The target was the tail fibers protein from Caudoviricetes, possibly a single domain of it.

Target sequence: MELNTTGMVRFVLTIQGKTFYVDSSLPPEMWEGRSKTHQENYLREILMSQVSITAQLPATEEAILKKRVHELEQEVARLKKQATPTFRYPPGVTIGHLPDQR

Starting nanobody (VHH), numbered sequentially like the target: QVQLVESGGGLVQAGGSLRLSCAASGSISSLIAMGWYRQAPGKERELVAAIEIKLGRTYYADSVKGRFTISRDNAKNTVYLQMNSLKPEDTAVYYCAAFNIGDTEPYWGQGTQVTVSS

All structures and binding effects here were model predictions, and experiments might show something different.

The first candidate carried N100Y in the nanobody's CDR3, where Asn100 had hydrogen-bonded to target Ser25 through both backbone and side chain. Predicted binding was essentially unchanged, so the starting sequence remained the working design. Tyr100 kept the backbone bonds and gave up the side-chain bond, suggesting that the main chain mattered more here.

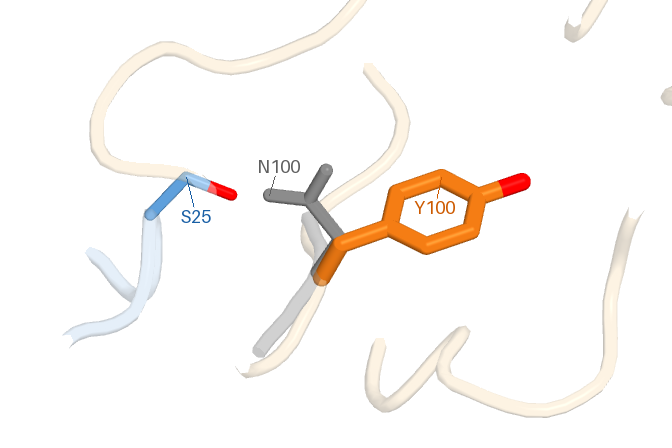
N100Y beside target Ser25, with the old side chain gray, the new one orange and the target's residues blue. Here and below, any dashes link polar atoms that lie close in one sampled model; the text goes by what most predictions agree on, which may be fewer bonds.

The next candidate combined N100Y with F99L. In CDR3, Phe99 had rested against target Ser25, Leu26, Pro27 and Met30. The pair brought a large predicted loss and was dropped. The nanobody could not be placed reliably on the target. Since N100Y alone had been tolerated, suspicion fell on the leucine, which probably could not cover this mostly nonpolar patch as the ring had.

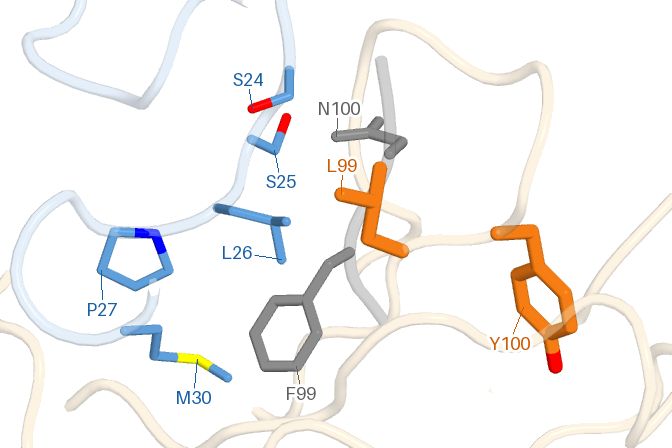
F99L and N100Y with target Ser25, Leu26, Pro27 and Met30.

S29V altered a CDR1 serine that only grazed target Gln50, while G102P replaced a CDR3 glycine bonded backbone to backbone with target Asp23. There was no clear predicted change, and neither was kept. Val29 made a backbone hydrogen bond to Gln50, but proline, lacking an amide hydrogen, lost the Asp23 bond. Binder Ile101 also slipped off target Phe11 and Ile46. The effects may have offset each other.

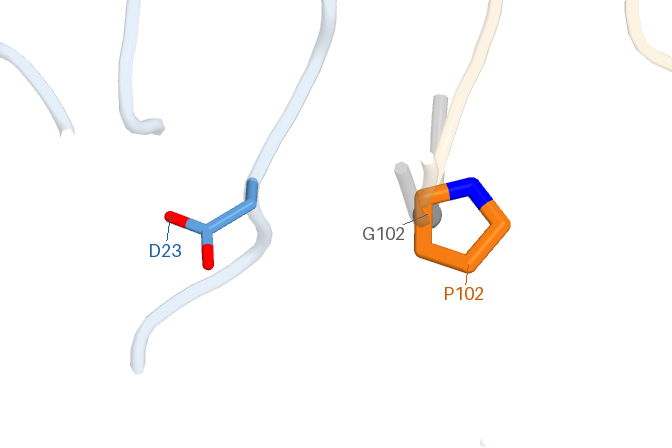
G102P beside target Asp23.

Y59P replaced the CDR2 tyrosine that lay against target Glu29. It was set aside after a predicted loss. No dependable binding arrangement emerged, perhaps because proline both removed the ring and disturbed the backbone beside binder Thr58, which had hydrogen-bonded to target Arg34.

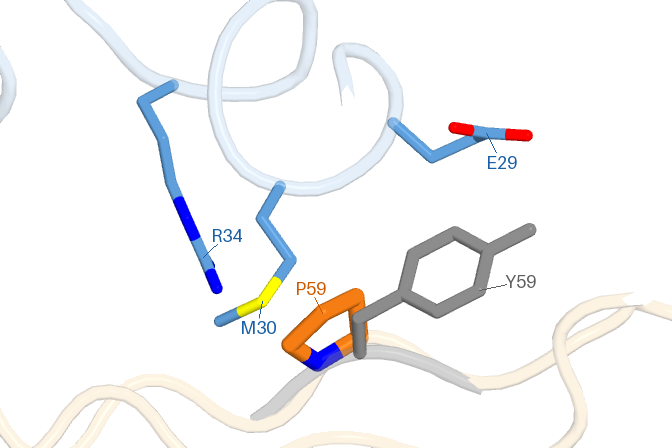
Y59P laid onto the earlier pose, near target Glu29, Met30 and Arg34.

N100L and D103Y were tried together in CDR3. Asn100 had bonded to target Ser25, and the backbone of Asp103 had paired with those of Ser24 and Ser25. A predicted gain made this candidate the working design. Leu100 and Tyr103 preserved the backbone bonds, while the asparagine's side-chain bond disappeared. These contacts did not explain the gain, and neither mutation could be credited separately.

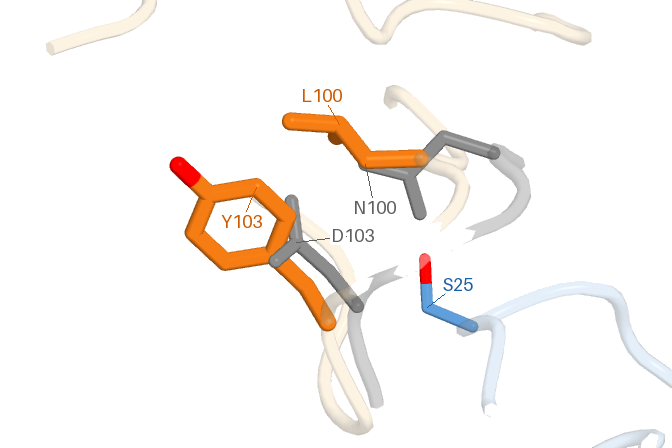
N100L and D103Y around target Ser25.

Y59L and I101V then shortened two binder side chains. In the updated model, Tyr59 touched target Glu29 and Met30, and Ile101 in CDR3 touched Val22 and Gln50. The result was a predicted loss, and both were discarded. Leu59 reached only Met30, Val101 traded Val22 for Ile46, and binder Arg57 lay near the likewise positive target Arg34. Either smaller side chain may have filled its site less well.

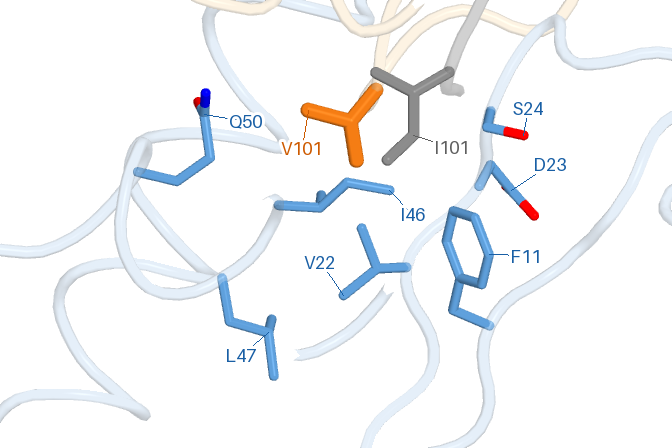
I101V among target Phe11, Val22, Ile46 and Gln50.

K54Y changed a CDR2 lysine that, in the working design, hydrogen-bonded to the backbone of target Ser49. This single mutation gave a predicted gain and was carried forward. Tyr54 lay along target Tyr42, Glu45, Ile46 and Ser49 and hydrogen-bonded to Ser49. A broad ring with a polar tip probably suited this helical face better than a flexible lysine. The gain came despite binder Arg57 sitting near target Arg34 and binder Tyr103 losing its bond to target Ser24.

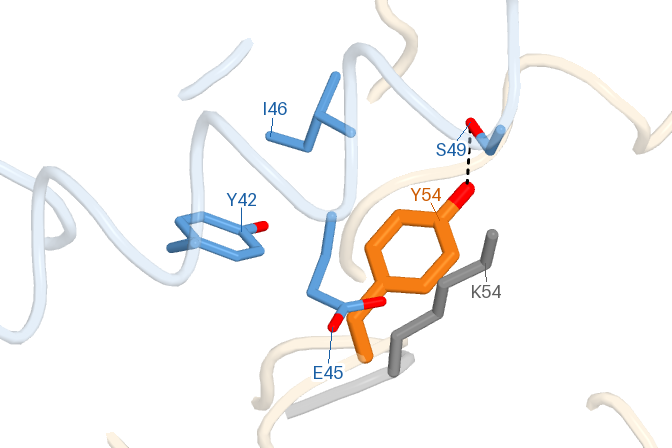
K54Y against target Tyr42, Glu45, Ile46 and Ser49.

Another candidate paired A33M in CDR1 with Y103S. Ala33 had touched target Met30, and Tyr103 had held Ser25 through its backbone. The predicted loss was large, and the pair was rejected. Ser103 kept the backbone bond. Met33 reached target Leu26 as well as Met30, but binder Ile32 lost Leu26, and framework Leu47 shifted from target Pro27 and Glu29 to Met30. Crowding by methionine was plausible, though removing the tyrosine could also have mattered.

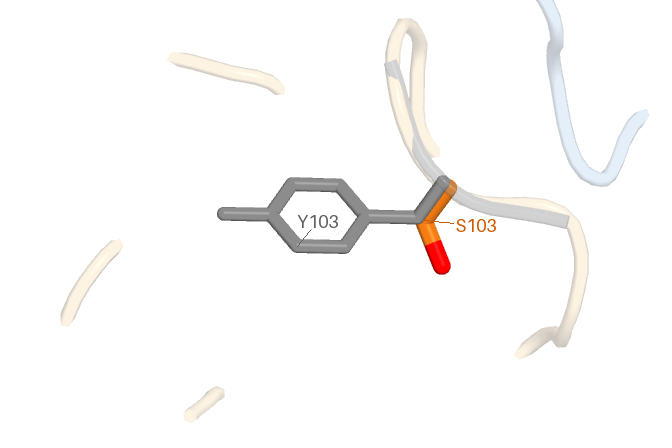
Y103S, with no target residue close enough to be drawn.

A50L enlarged a CDR2 alanine touching target Met30, and E105W replaced a CDR3 glutamate that brushed Ser25. Together they produced a large predicted loss, leaving the working design as it was. Leu50 contacted target Pro27 and Met30, and Trp105 contacted Thr6, but binder Ala33 and Phe99 both lost Met30. The leucine may have displaced useful neighbors, although the tryptophan's share was unknown.

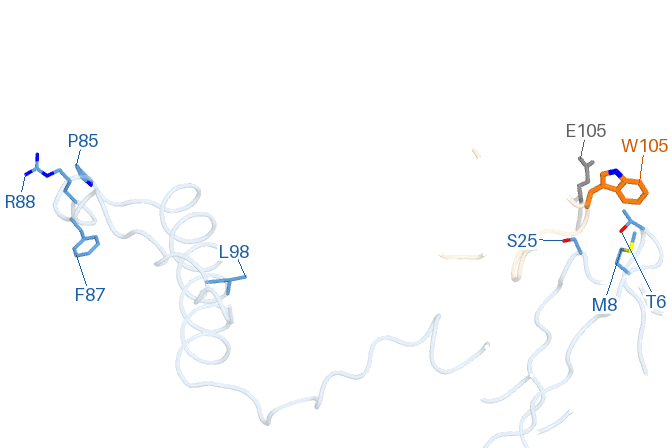
E105W near target Thr6, Met8 and Ser25.

Y59W offered a larger ring where binder Tyr59 met target Glu29. Predicted binding held about level, and tyrosine stayed. Trp59 kept the contact and added a hydrogen bond to the Glu29 backbone. Alongside the proline and leucine candidates, this suggested that an aromatic ring suited the position, with little to gain from enlarging it.

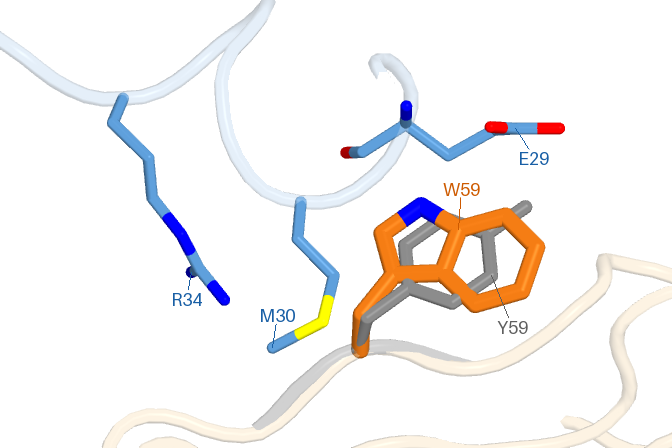
Y59W with target Glu29, Met30 and Arg34.

Y54K and I101T came next. Binder Tyr54 had covered the target helix from Tyr42 to Ser49, and Ile101 had nestled among target Phe11, Val22, Ile46 and Gln50. A large predicted loss ruled the candidate out. Lys54 touched only Glu45, while Thr101 hydrogen-bonded to Gln50 but lost Ile46. Undoing the earlier gain at position 54 probably contributed, and a polar threonine in a largely hydrophobic site may have added to the cost.

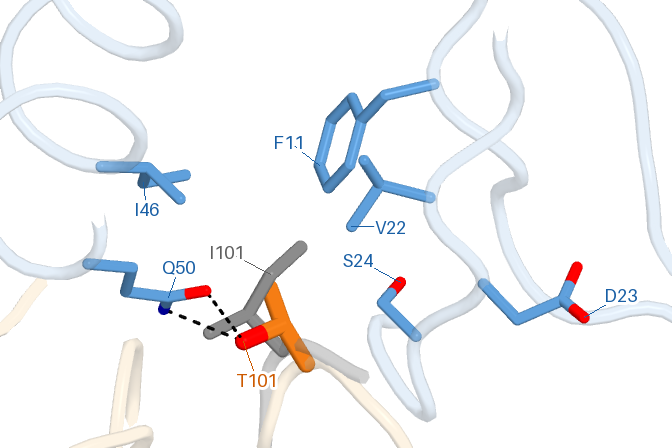
I101T among target Phe11, Val22, Ile46 and Gln50.

E52W was combined with I101K. In CDR2, Glu52 had formed a salt bridge with target Arg34, hydrogen-bonded to His38 and touched Tyr42, while Ile101 occupied the site by target Phe11 and Val22. This candidate was abandoned after a large predicted loss. Its position on the target was too uncertain to read contacts from. Removing the salt bridge or placing a charge among hydrophobic residues could each have been responsible.

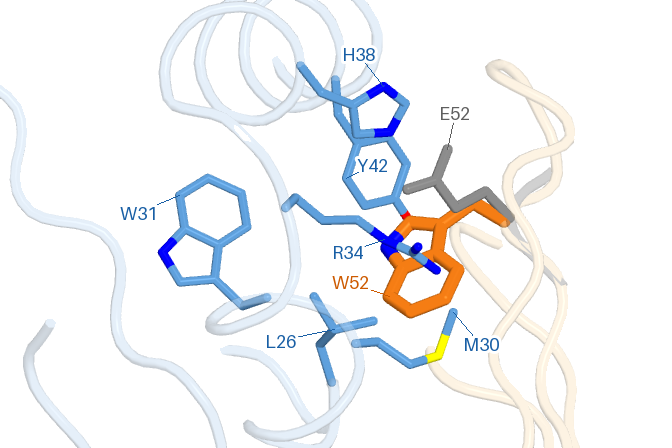
E52W laid onto the earlier pose, near target Arg34, His38 and Tyr42.

S29G removed the side chain of binder Ser29, whose backbone now hydrogen-bonded to target Gln50. The prediction was effectively neutral, and serine was retained. Gly29 made the same bond, as valine had earlier, so the side chain seemed to matter little.

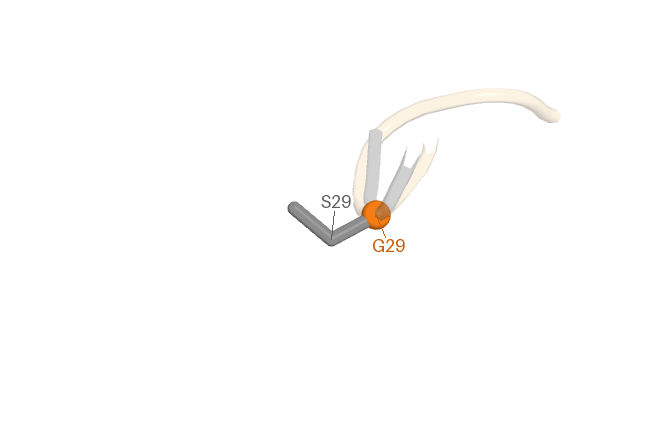
S29G, with no target residue close enough to be drawn.

A50I was tested with L100N. Binder Ala50 had touched target Met30, and Leu100 had made backbone bonds to Ser25. They gave a large predicted loss and were not kept. Asn100 regained its side-chain bond to Ser25, and Ile50 reached target Pro27 as well as Met30, but framework Leu47 lost target Glu29. As with A50L, bulk at position 50 looked unwelcome, though the return to asparagine could have contributed.

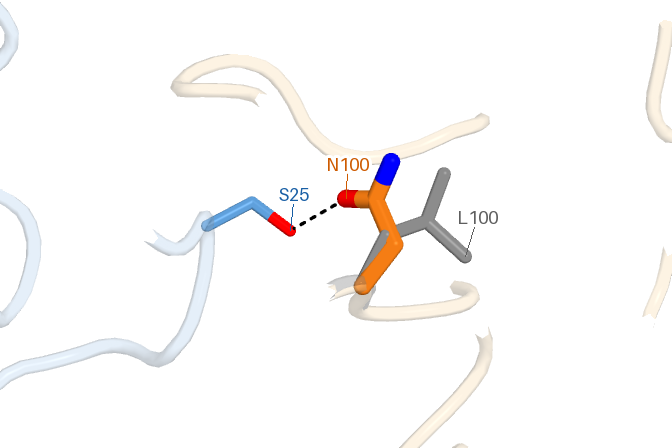
L100N beside target Ser25.

F99Y and E105I both altered CDR3. Phe99 had contacted target Ser25, Pro27 and Met30, whereas Glu105 only skimmed Ser25. A predicted loss followed, and the working design stood. Tyr99 no longer reached Met30, and Ile105 made only glancing contact with target Thr6 and Ser25. The added hydroxyl may have fitted poorly near the methionine, but its effect was not isolated.

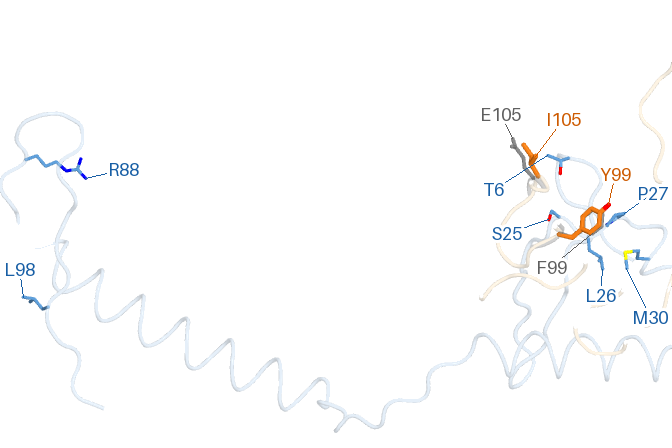
F99Y and E105I with target Thr6, Ser25, Pro27 and Met30.

A50G and R57A trimmed two CDR2 side chains. Ala50 had touched target Met30, and Arg57 had leaned on target His38 close to Arg34. The candidate delivered a predicted gain and became the working design. Gly50 and Ala57 made little contact themselves. Binder Tyr59 picked up target Met30 and Phe99 picked up Leu26, while binder Ala33 and Ile32 lost those respective contacts. Relief of repulsion between the arginines and extra room around Met30 were both plausible reasons, and could not be separated.

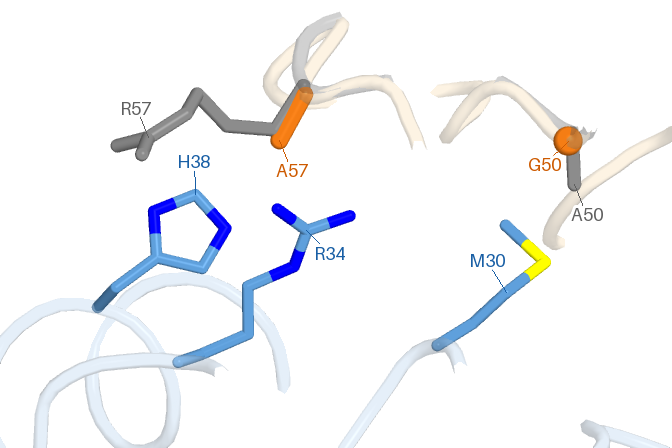
R57A and A50G with target Met30, Arg34 and His38.

That candidate was the best overall, carrying A50G, K54Y, R57A, N100L and D103Y. It showed a large predicted gain over the start, and its interface was modelled with confidence.

Final sequence: QVQLVESGGGLVQAGGSLRLSCAASGSISSLIAMGWYRQAPGKERELVAGIEIYLGATYYADSVKGRFTISRDNAKNTVYLQMNSLKPEDTAVYYCAAFLIGYTEPYWGQGTQVTVSS

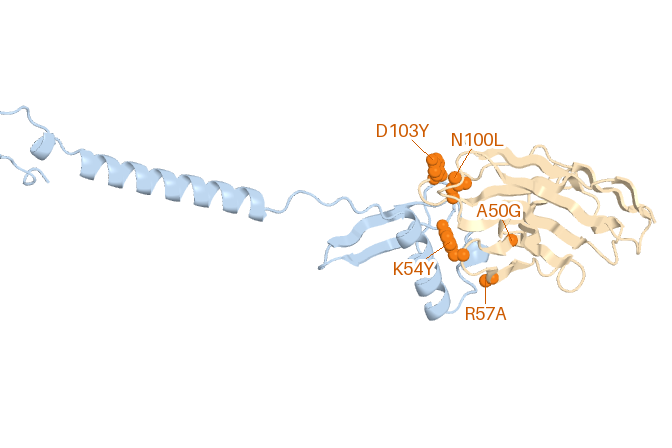
The whole final complex, with the target pale blue, the binder pale orange and the side chains that differ from the start as orange spheres.

Against the target's helical face, the predictions favored tyrosine at binder position 54, the only gain traced to a single mutation. Nearby, binder Ile32 and Leu55 supplied nonpolar contact, and acidic Glu52 engaged target Arg34 and His38. The best design had a small, uncharged residue at position 57, avoiding a positive charge beside Arg34.

Around target Pro27, Glu29 and Met30, the predictions favored phenylalanine at binder position 99, an aromatic ring at 59 and small residues at 33 and 50, with framework Leu47 alongside. They also favored hydrophobic isoleucine at 101, against target Phe11, Val22 and Ile46. Binder positions 100, 102 and 103 held target Asp23 and Ser25 through backbone bonds, with Leu100 and Tyr103 preferred as a pair, and Thr104 extended the interface to target Thr6.

The predictions argued against proline at binder position 59. More tentatively, because the mutations came in pairs, they disfavored bulk at 33 or 50, replacing Glu52 or Phe99, and smaller, polar or charged residues at 101. Adding a hydrogen bond or a contact was not by itself enough for a predicted gain.